# Side-chain substitutions in a minibinder against a bS18 acetyltransferase

A protein surface that mixes acidic, basic and nonpolar groups poses a difficult chemical problem, because a side chain that complements one residue may conflict with its neighbour. The target here, the [ribosomal protein bS18]-alanine N-acetyltransferase from Acidobacteriota, presented such a surface, spread over strands, loops and a helix. All structures and binding effects described below came from calculation rather than experiment.

Target sequence: MSKPHRIRPIEPAHIAALIELGRETNLSPWAAHDYLSELKDKNSIMLRLETDENRTIGFIVGRLITCADAVAVDAEIYNIAVSPEHQQEGNGQMLFDEFLRHCRERDVRRIWLEVRVSNEQAIAFYVRNSFAVQQLRKDLYRAPAEDGFLMSRTL

Starting binder sequence: VSAFQEAVEKYVEEVRGRKGFTYEAFQKFIRQLAKKAESREERRLVRYLLYRSLSADPYRKNPEAYNALVLELLGEVLEYLRKKRSQ

Structure prediction before any mutation:
Amino acid sequence: MSKPHRIRPIEPAHIAALIELGRETNLSPWAAHDYLSELKDKNSIMLRLETDENRTIGFIVGRLITCADAVAVDAEIYNIAVSPEHQQEGNGQMLFDEFLRHCRERDVRRIWLEVRVSNEQAIAFYVRNSFAVQQLRKDLYRAPAEDGFLMSRTL
Amino acid sequence: VSAFQEAVEKYVEEVRGRKGFTYEAFQKFIRQLAKKAESREERRLVRYLLYRSLSADPYRKNPEAYNALVLELLGEVLEYLRKKRSQ
Repeated sequence: MSKPHRIRPIEPAHIAALIELGRETNLSPWAAHDYLSELKDKNSIMLRLETDENRTIGFIVGRLITCADAVAVDAEIYNIAVSPEHQQEGNGQMLFDEFLRHCRERDVRRIWLEVRVSNEQAIAFYVRNSFAVQQLRKDLYRAPAEDGFLMSRTL
Repeated sequence: VSAFQEAVEKYVEEVRGRKGFTYEAFQKFIRQLAKKAESREERRLVRYLLYRSLSADPYRKNPEAYNALVLELLGEVLEYLRKKRSQ
């Protein structure tokens, strides 16, 4: 019987693991400085999934989208990944549920994300989590060039 | 005043002078504005405009209501930029 994984905040020491997880799961590449910049932003929500041995096996990075005086706050998800060997065990759902909790604490109204139109598994995951396609974006992605969906859900 | 802020100010004047403003025109402006965004903060403001405009999908059928929303969103962005400069 496997021990439950835990969700913790991302810290600078974890960035190397995030980059490797992104490579393993074919995320659009972020450099270390991109993650470091987000860590310094008070509007970022950066969470890792770790084993009982403190090994990072997944993460979610997003942020609040607001102007300082705006009444309404949205959020966006930049990256979500789970190591291939830990997929299909509900770990992506655990990460999303915790991200959603953070969003609710900040009175977020909508969560936005972009996804390659070919990424059928991710799209199915987002649809199960009440996301709907809002817009088709031509040539949103590079390497390879591909259209993307802009998806959102309300809270 | 940056080229980004000047573009927003100019577009506000164009919107105020118009009747029958459309969703497509604003989406085109957002894409053009994105090309002028040089800082992370300016790029985030572009995303703010995009997401808020898409959240207002019911307003697509009412061009006058959509035009008012566009002016409100651009006003919020300009107010934010002016406050940041004063700090």

The 87-residue minibinder met the target mainly through helix 3, with further contacts from helices 2 and 4. Each design introduced one substitution into the baseline, meaning the most favourable binder up to that point, and was compared with it.

## Tyr51Met

Tyr51Met, in helix 3, was predicted to be deleterious. The tyrosine had rested against Ile65, Trp112 and Leu150 of the target while touching and hydrogen-bonding to its Glu76. Methionine preserved the nonpolar contacts but lost Glu76, which suggested that the site rewarded a ring bearing a hydroxyl over hydrophobic bulk alone. The substitution was discarded.

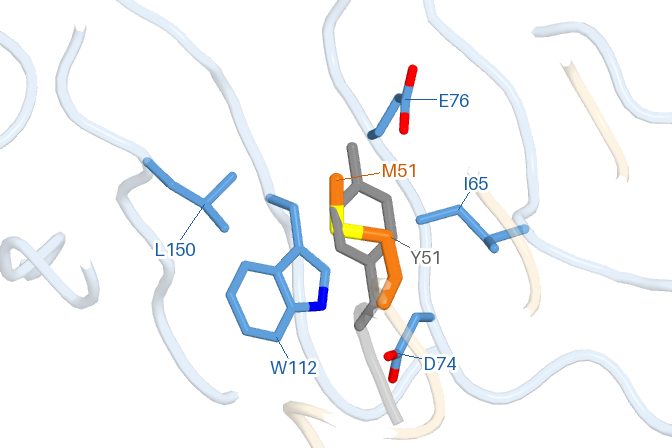
Tyr51Met, with the old side chain in gray, the new one in orange, and target residues Ile65, Asp74, Glu76, Trp112 and Leu150 in blue. The close-ups each come from a single predicted structure, whose polar contacts are dashed; the text goes by what most predictions agree on, which may be fewer bonds.

## Tyr48Met

One helical turn earlier, Tyr48Met was predicted to be neutral. Tyrosine had covered the target's loop residues Ile65, Thr66 and Cys67, whereas methionine reached only Ile65, and binder Tyr80 also lost contact with Cys67. These losses carried no evident cost, but with nothing gained the baseline stood.

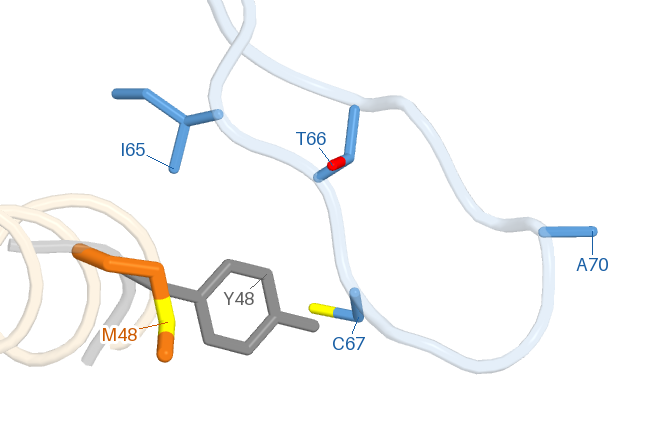
Tyr48Met beside target residues Ile65, Thr66, Cys67 and Ala70.

## Arg47Glu

The helix 3 charge reversal Arg47Glu was predicted to be strongly deleterious. Arginine had formed a salt bridge with target Glu76 and a hydrogen bond to target Tyr78. The variant could not be placed reliably on the target and was rejected. A carboxylate facing Glu76 would presumably have turned attraction into repulsion.

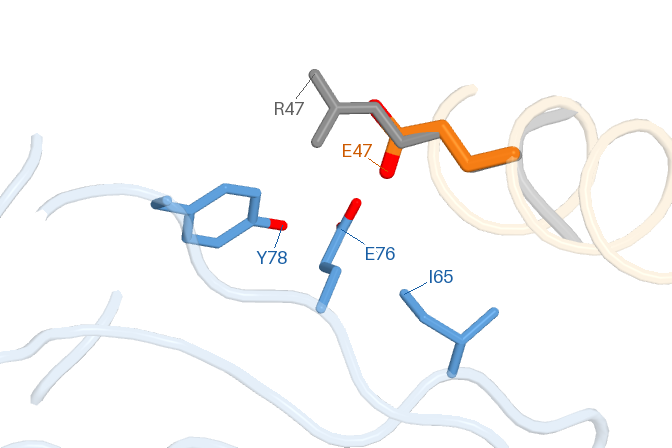
Arg47Glu laid onto the earlier design's pose, with target residues Ile65, Glu76 and Tyr78.

## Tyr23Phe

A neutral effect was predicted for Tyr23Phe in helix 2. Removing the hydroxyl abolished a hydrogen bond to target Gln135, and phenylalanine made no persistent contact in its place. The bond therefore seemed dispensable, perhaps because water could satisfy the same groups. The baseline was unchanged.

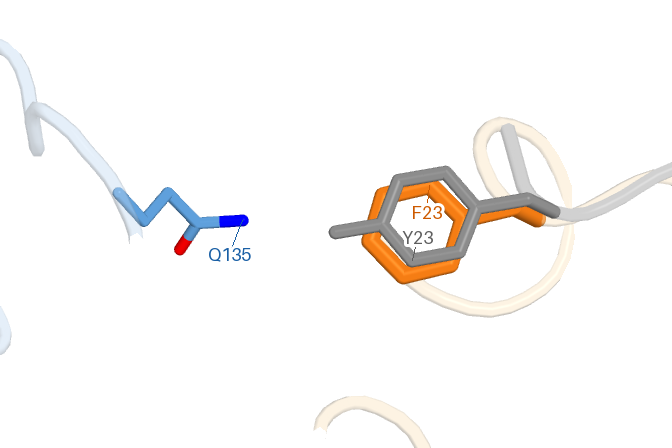
Tyr23Phe and target residue Gln135.

## Gln27Ile

Gln27Ile, also in helix 2, was predicted to be deleterious and was dropped. Glutamine had only grazed target Gln135, and isoleucine found no lasting partner. Elsewhere, binder Arg40 gained contact with target Asp34, while binder Tyr51 lost its hydrogen bond to target Glu76. The penalty may thus have been indirect, arising from a shift in how helix 3 sat.

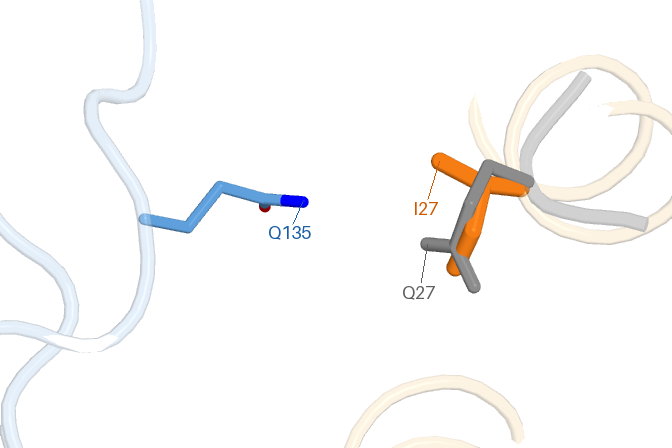
Gln27Ile and target residue Gln135.

## Leu45Gln

The prediction for Leu45Gln, in helix 3, was deleterious. Leucine had lain against target Cys67, but glutamine merely brushed Thr66 and Cys67, and binder Tyr48 lost its contact with Thr66. A polar amide was probably a poor cover for the weakly polar cysteine. Leucine was retained.

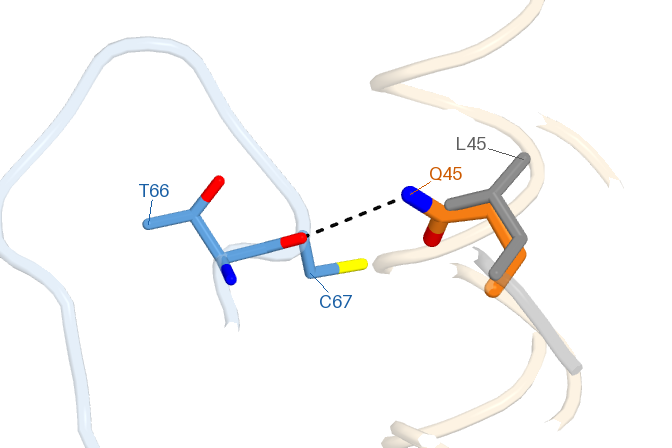
Leu45Gln beside target residues Thr66 and Cys67.

## Lys83Glu

Reversing a charge in helix 4 with Lys83Glu was predicted to be neutral. The lysine's salt bridge to target Asp69 disappeared without replacement, as did the one between binder Arg40 and target Glu38. Such ion pairs may contribute little when solvent screens them. The substitution was not carried forward.

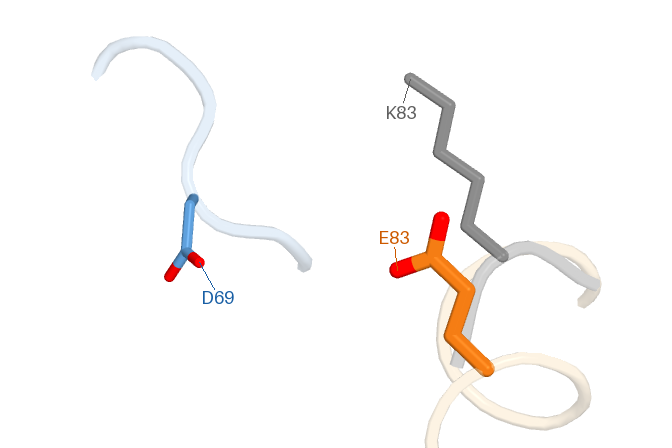
Lys83Glu and target residue Asp69.

## Leu54Gly

Leu54Gly, in helix 3, was predicted to be deleterious. Leucine had fitted against Trp112 and Gln135 of the target, whereas glycine kept only a marginal contact with Gln135. Binder Arg31 also came near the similarly charged target Arg137. Lost nonpolar burial, that repulsion and the poor helix propensity of glycine could all have contributed, and leucine stayed.

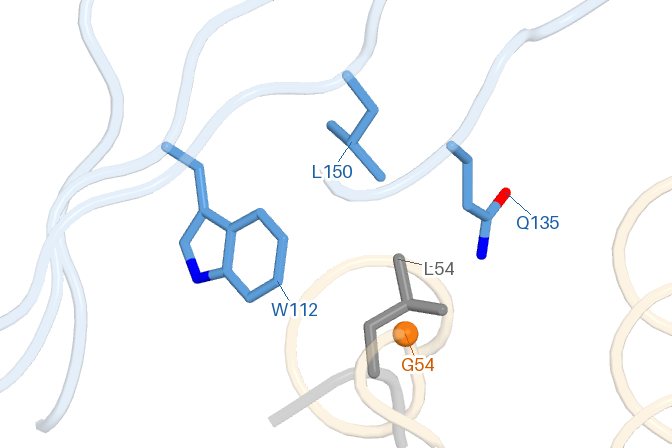
Leu54Gly with target residues Trp112, Gln135 and Leu150.

## Arg47Phe

Arg47Phe was predicted to be severely deleterious and was discarded. No dependable binding arrangement emerged for this variant. Phenylalanine offered a large, flat side chain, but it could supply neither the charge that had paired with target Glu76 nor the hydrogen bond to target Tyr78.

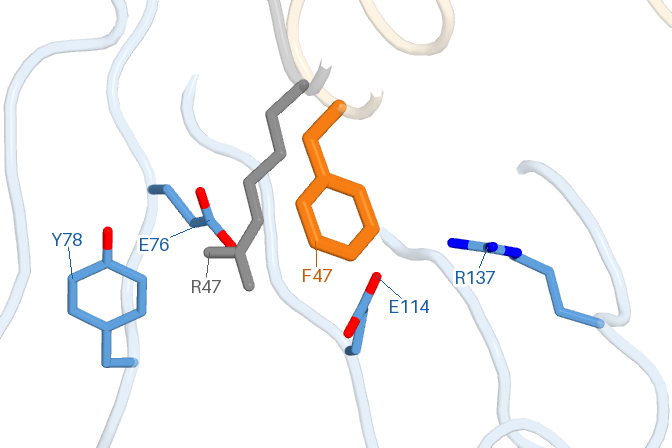
Arg47Phe with target residues Glu76, Tyr78, Glu114 and Arg137.

## Arg47Leu

For Arg47Leu, the predicted effect was strongly deleterious. Leucine lacked the groups with which arginine had engaged target Glu76 and Tyr78, and the binder's position again became uncertain. Since acidic, aromatic and aliphatic replacements had all fared badly, the loss of arginine's charge and hydrogen bonding was the simplest shared explanation. Arginine remained.

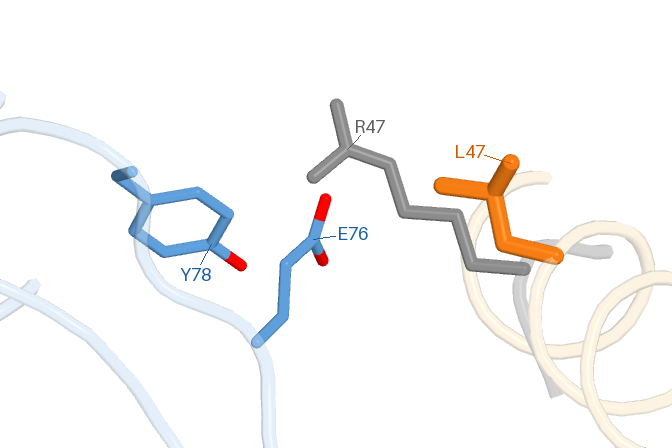
Arg47Leu with target residues Glu76 and Tyr78.

## Arg44Lys

The conservative helix 3 substitution Arg44Lys was predicted to be neutral. Like arginine, lysine formed salt bridges with target Glu38 and Asp41 while lying against the positively charged target Arg63. It apparently reproduced the same balance of attraction and repulsion, and the baseline did not change.

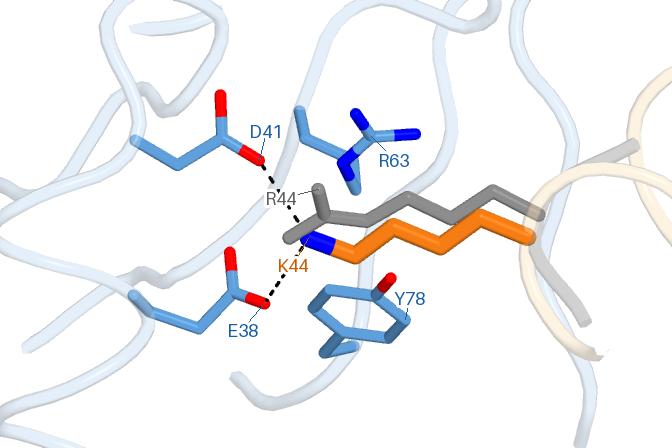
Arg44Lys among target residues Glu38, Asp41, Arg63 and Tyr78.

## Arg44Thr

Arg44Thr was predicted to be beneficial. Threonine gave up the salt bridges to target Glu38 and Asp41, instead hydrogen-bonding to target Arg63 and touching target Ile65. Although binder Arg40 now approached Arg63, removing the positive charge pressed directly against that residue seemed to outweigh the lost ion pairs. This design became the baseline.

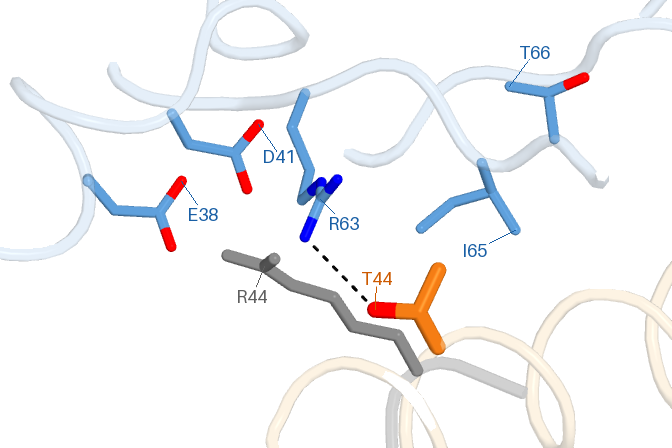
Arg44Thr among target residues Glu38, Asp41, Arg63, Ile65 and Thr66.

## Tyr23Thr

On the Thr44 baseline, Tyr23Thr was predicted to be neutral. Tyrosine by then only skimmed target Gln135, and threonine made no consistent contact. Binder Gln27 gained a hydrogen bond to Gln135, while binder Arg47 drew near the positive target Arg137. As with phenylalanine, position 23 appeared to matter little, and the substitution was not adopted.

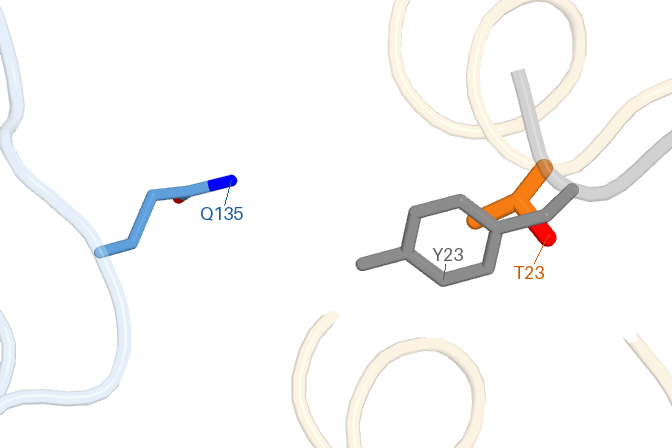
Tyr23Thr and target residue Gln135.

## Val77Ile

Val77Ile, in helix 4, gave a neutral prediction. Valine and isoleucine each made only glancing contact with target Cys67, so the extra methylene group seemed to bury no useful surface. Valine was kept.

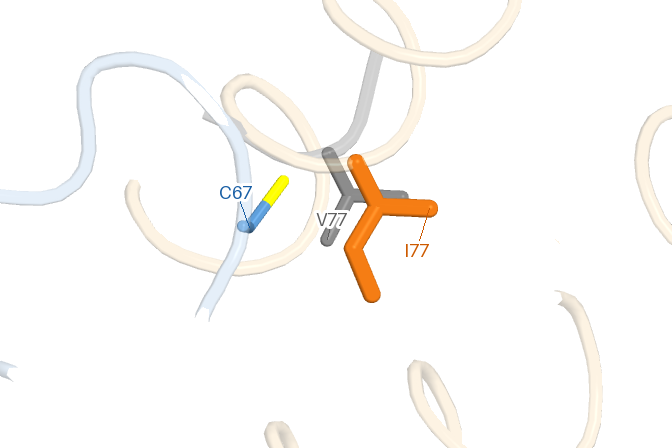
Val77Ile and target residue Cys67.

## Leu50Pro

Leu50Pro was predicted to be strongly deleterious and was rejected. Leucine had made only slight contact with target Arg137 and Leu150, yet the proline variant yielded no trustworthy complex. Those contacts hardly explained so large an effect. More probably, proline, which lacks a backbone amide hydrogen, distorted helix 3 between the binder's Arg47 and Tyr51.

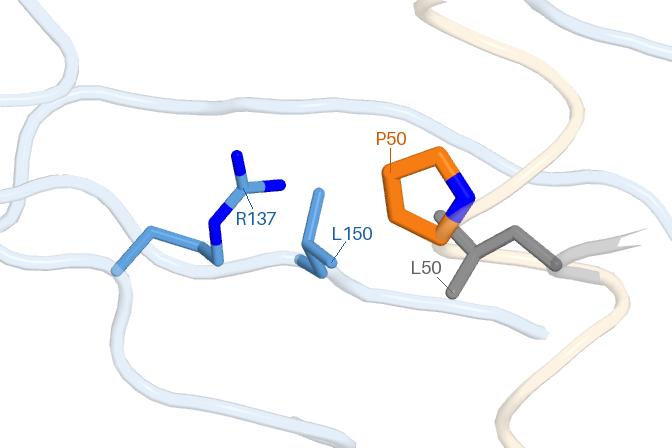
Leu50Pro with target residues Arg137 and Leu150.

## Tyr48Phe

A beneficial effect was predicted for Tyr48Phe. Phenylalanine kept the contacts that tyrosine had made with target Thr66 and Cys67. Binder Arg52, meanwhile, moved away from target Arg109, lay against target Val73 and formed a salt bridge with target Asp74. Because methionine had also lacked the hydroxyl but brought no gain, the advantage may have required keeping the ring too, although that comparison involved an earlier baseline. Phe48 joined Thr44 in the baseline.

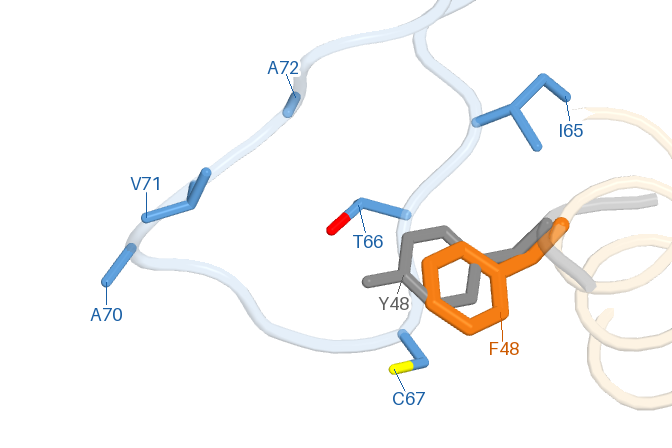
Tyr48Phe beside target residues Ile65, Thr66, Cys67, Ala70, Val71 and Ala72.

## Thr44Ile

Thr44Ile was predicted to be beneficial. In the Phe48 baseline, threonine had touched target Ile65 and no longer hydrogen-bonded to target Arg63. Isoleucine rested against Arg63 instead, and binder Tyr80 gained contact with target Ala68. A larger nonpolar side chain plausibly suited the hydrocarbon portion of the arginine while avoiding charge repulsion. Ile44 was carried forward with Phe48.

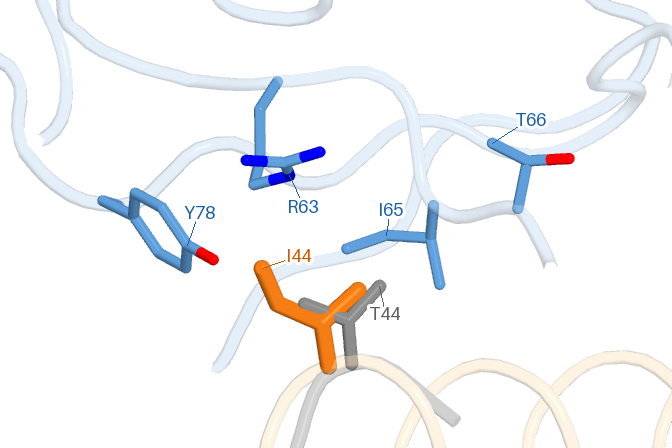
Thr44Ile with target residues Arg63, Ile65, Thr66 and Tyr78.

## Ile44Asp

Ile44Asp was predicted to be strongly deleterious. Aspartate exchanged isoleucine's packing against target Arg63 for a salt bridge to it. Binder Phe48 gained contact with target Ala70 and binder Arg47 moved away from target Arg137, but binder Arg40 and Arg52 lost their contacts with target Ser37 and Val73, respectively. The new ion pair may have failed to repay the cost of desolvating a carboxylate near the target's acidic Glu38 and Asp41. Isoleucine was retained.

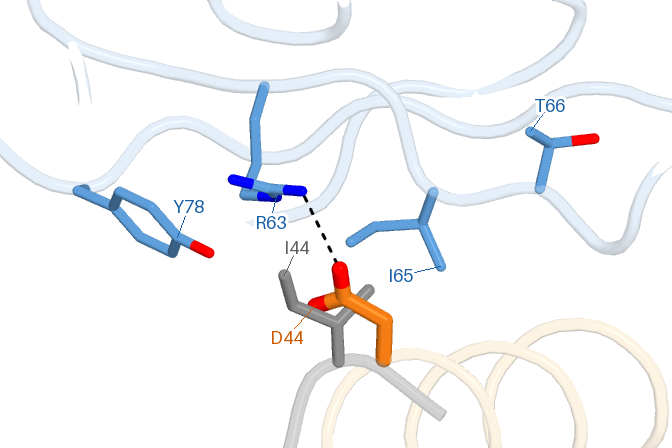
Ile44Asp with target residues Arg63, Ile65, Thr66 and Tyr78.

## The resulting binder

The best design overall was Arg44Ile/Tyr48Phe, which was predicted to be a large improvement on the starting binder and had a confidently modelled interface.

Final binder sequence: VSAFQEAVEKYVEEVRGRKGFTYEAFQKFIRQLAKKAESREERILVRFLLYRSLSADPYRKNPEAYNALVLELLGEVLEYLRKKRSQ

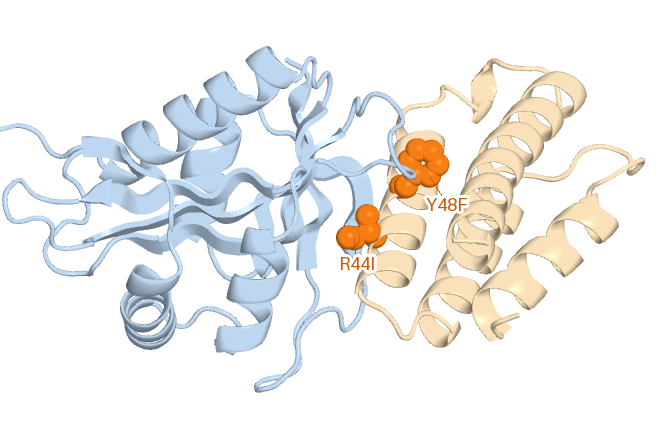
The whole final complex, with the target in pale blue, the binder in pale orange and the side chains that differ from the start as orange spheres.

## What the target asked of a binder

The predictions favoured an intact helix 3 carrying arginine at position 47, which in the final model formed salt bridges with target Glu76 and Glu114. They also favoured tyrosine at position 51, whose ring met target Ile65, Trp112 and Leu150 while it hydrogen-bonded to Glu76.

Around these residues, nonpolar side chains fared best: isoleucine at 44 against target Arg63, leucine at 45 and phenylalanine at 48 against the target's Cys67 loop, and leucine at 54 against target Trp112. Binder Arg40, Arg52, Ser55 and Tyr80 completed the modelled interface, although none was substituted. Positions 23, 77 and 83 tolerated the changes tried.

The predictions disfavoured acidic or nonpolar replacements for binder Arg47, proline at 50, methionine at 51, glycine at 54, glutamine at 45 and isoleucine at 27. At position 44, uncharged side chains were preferred to those of either charge, and aspartate was especially costly even though it formed a salt bridge.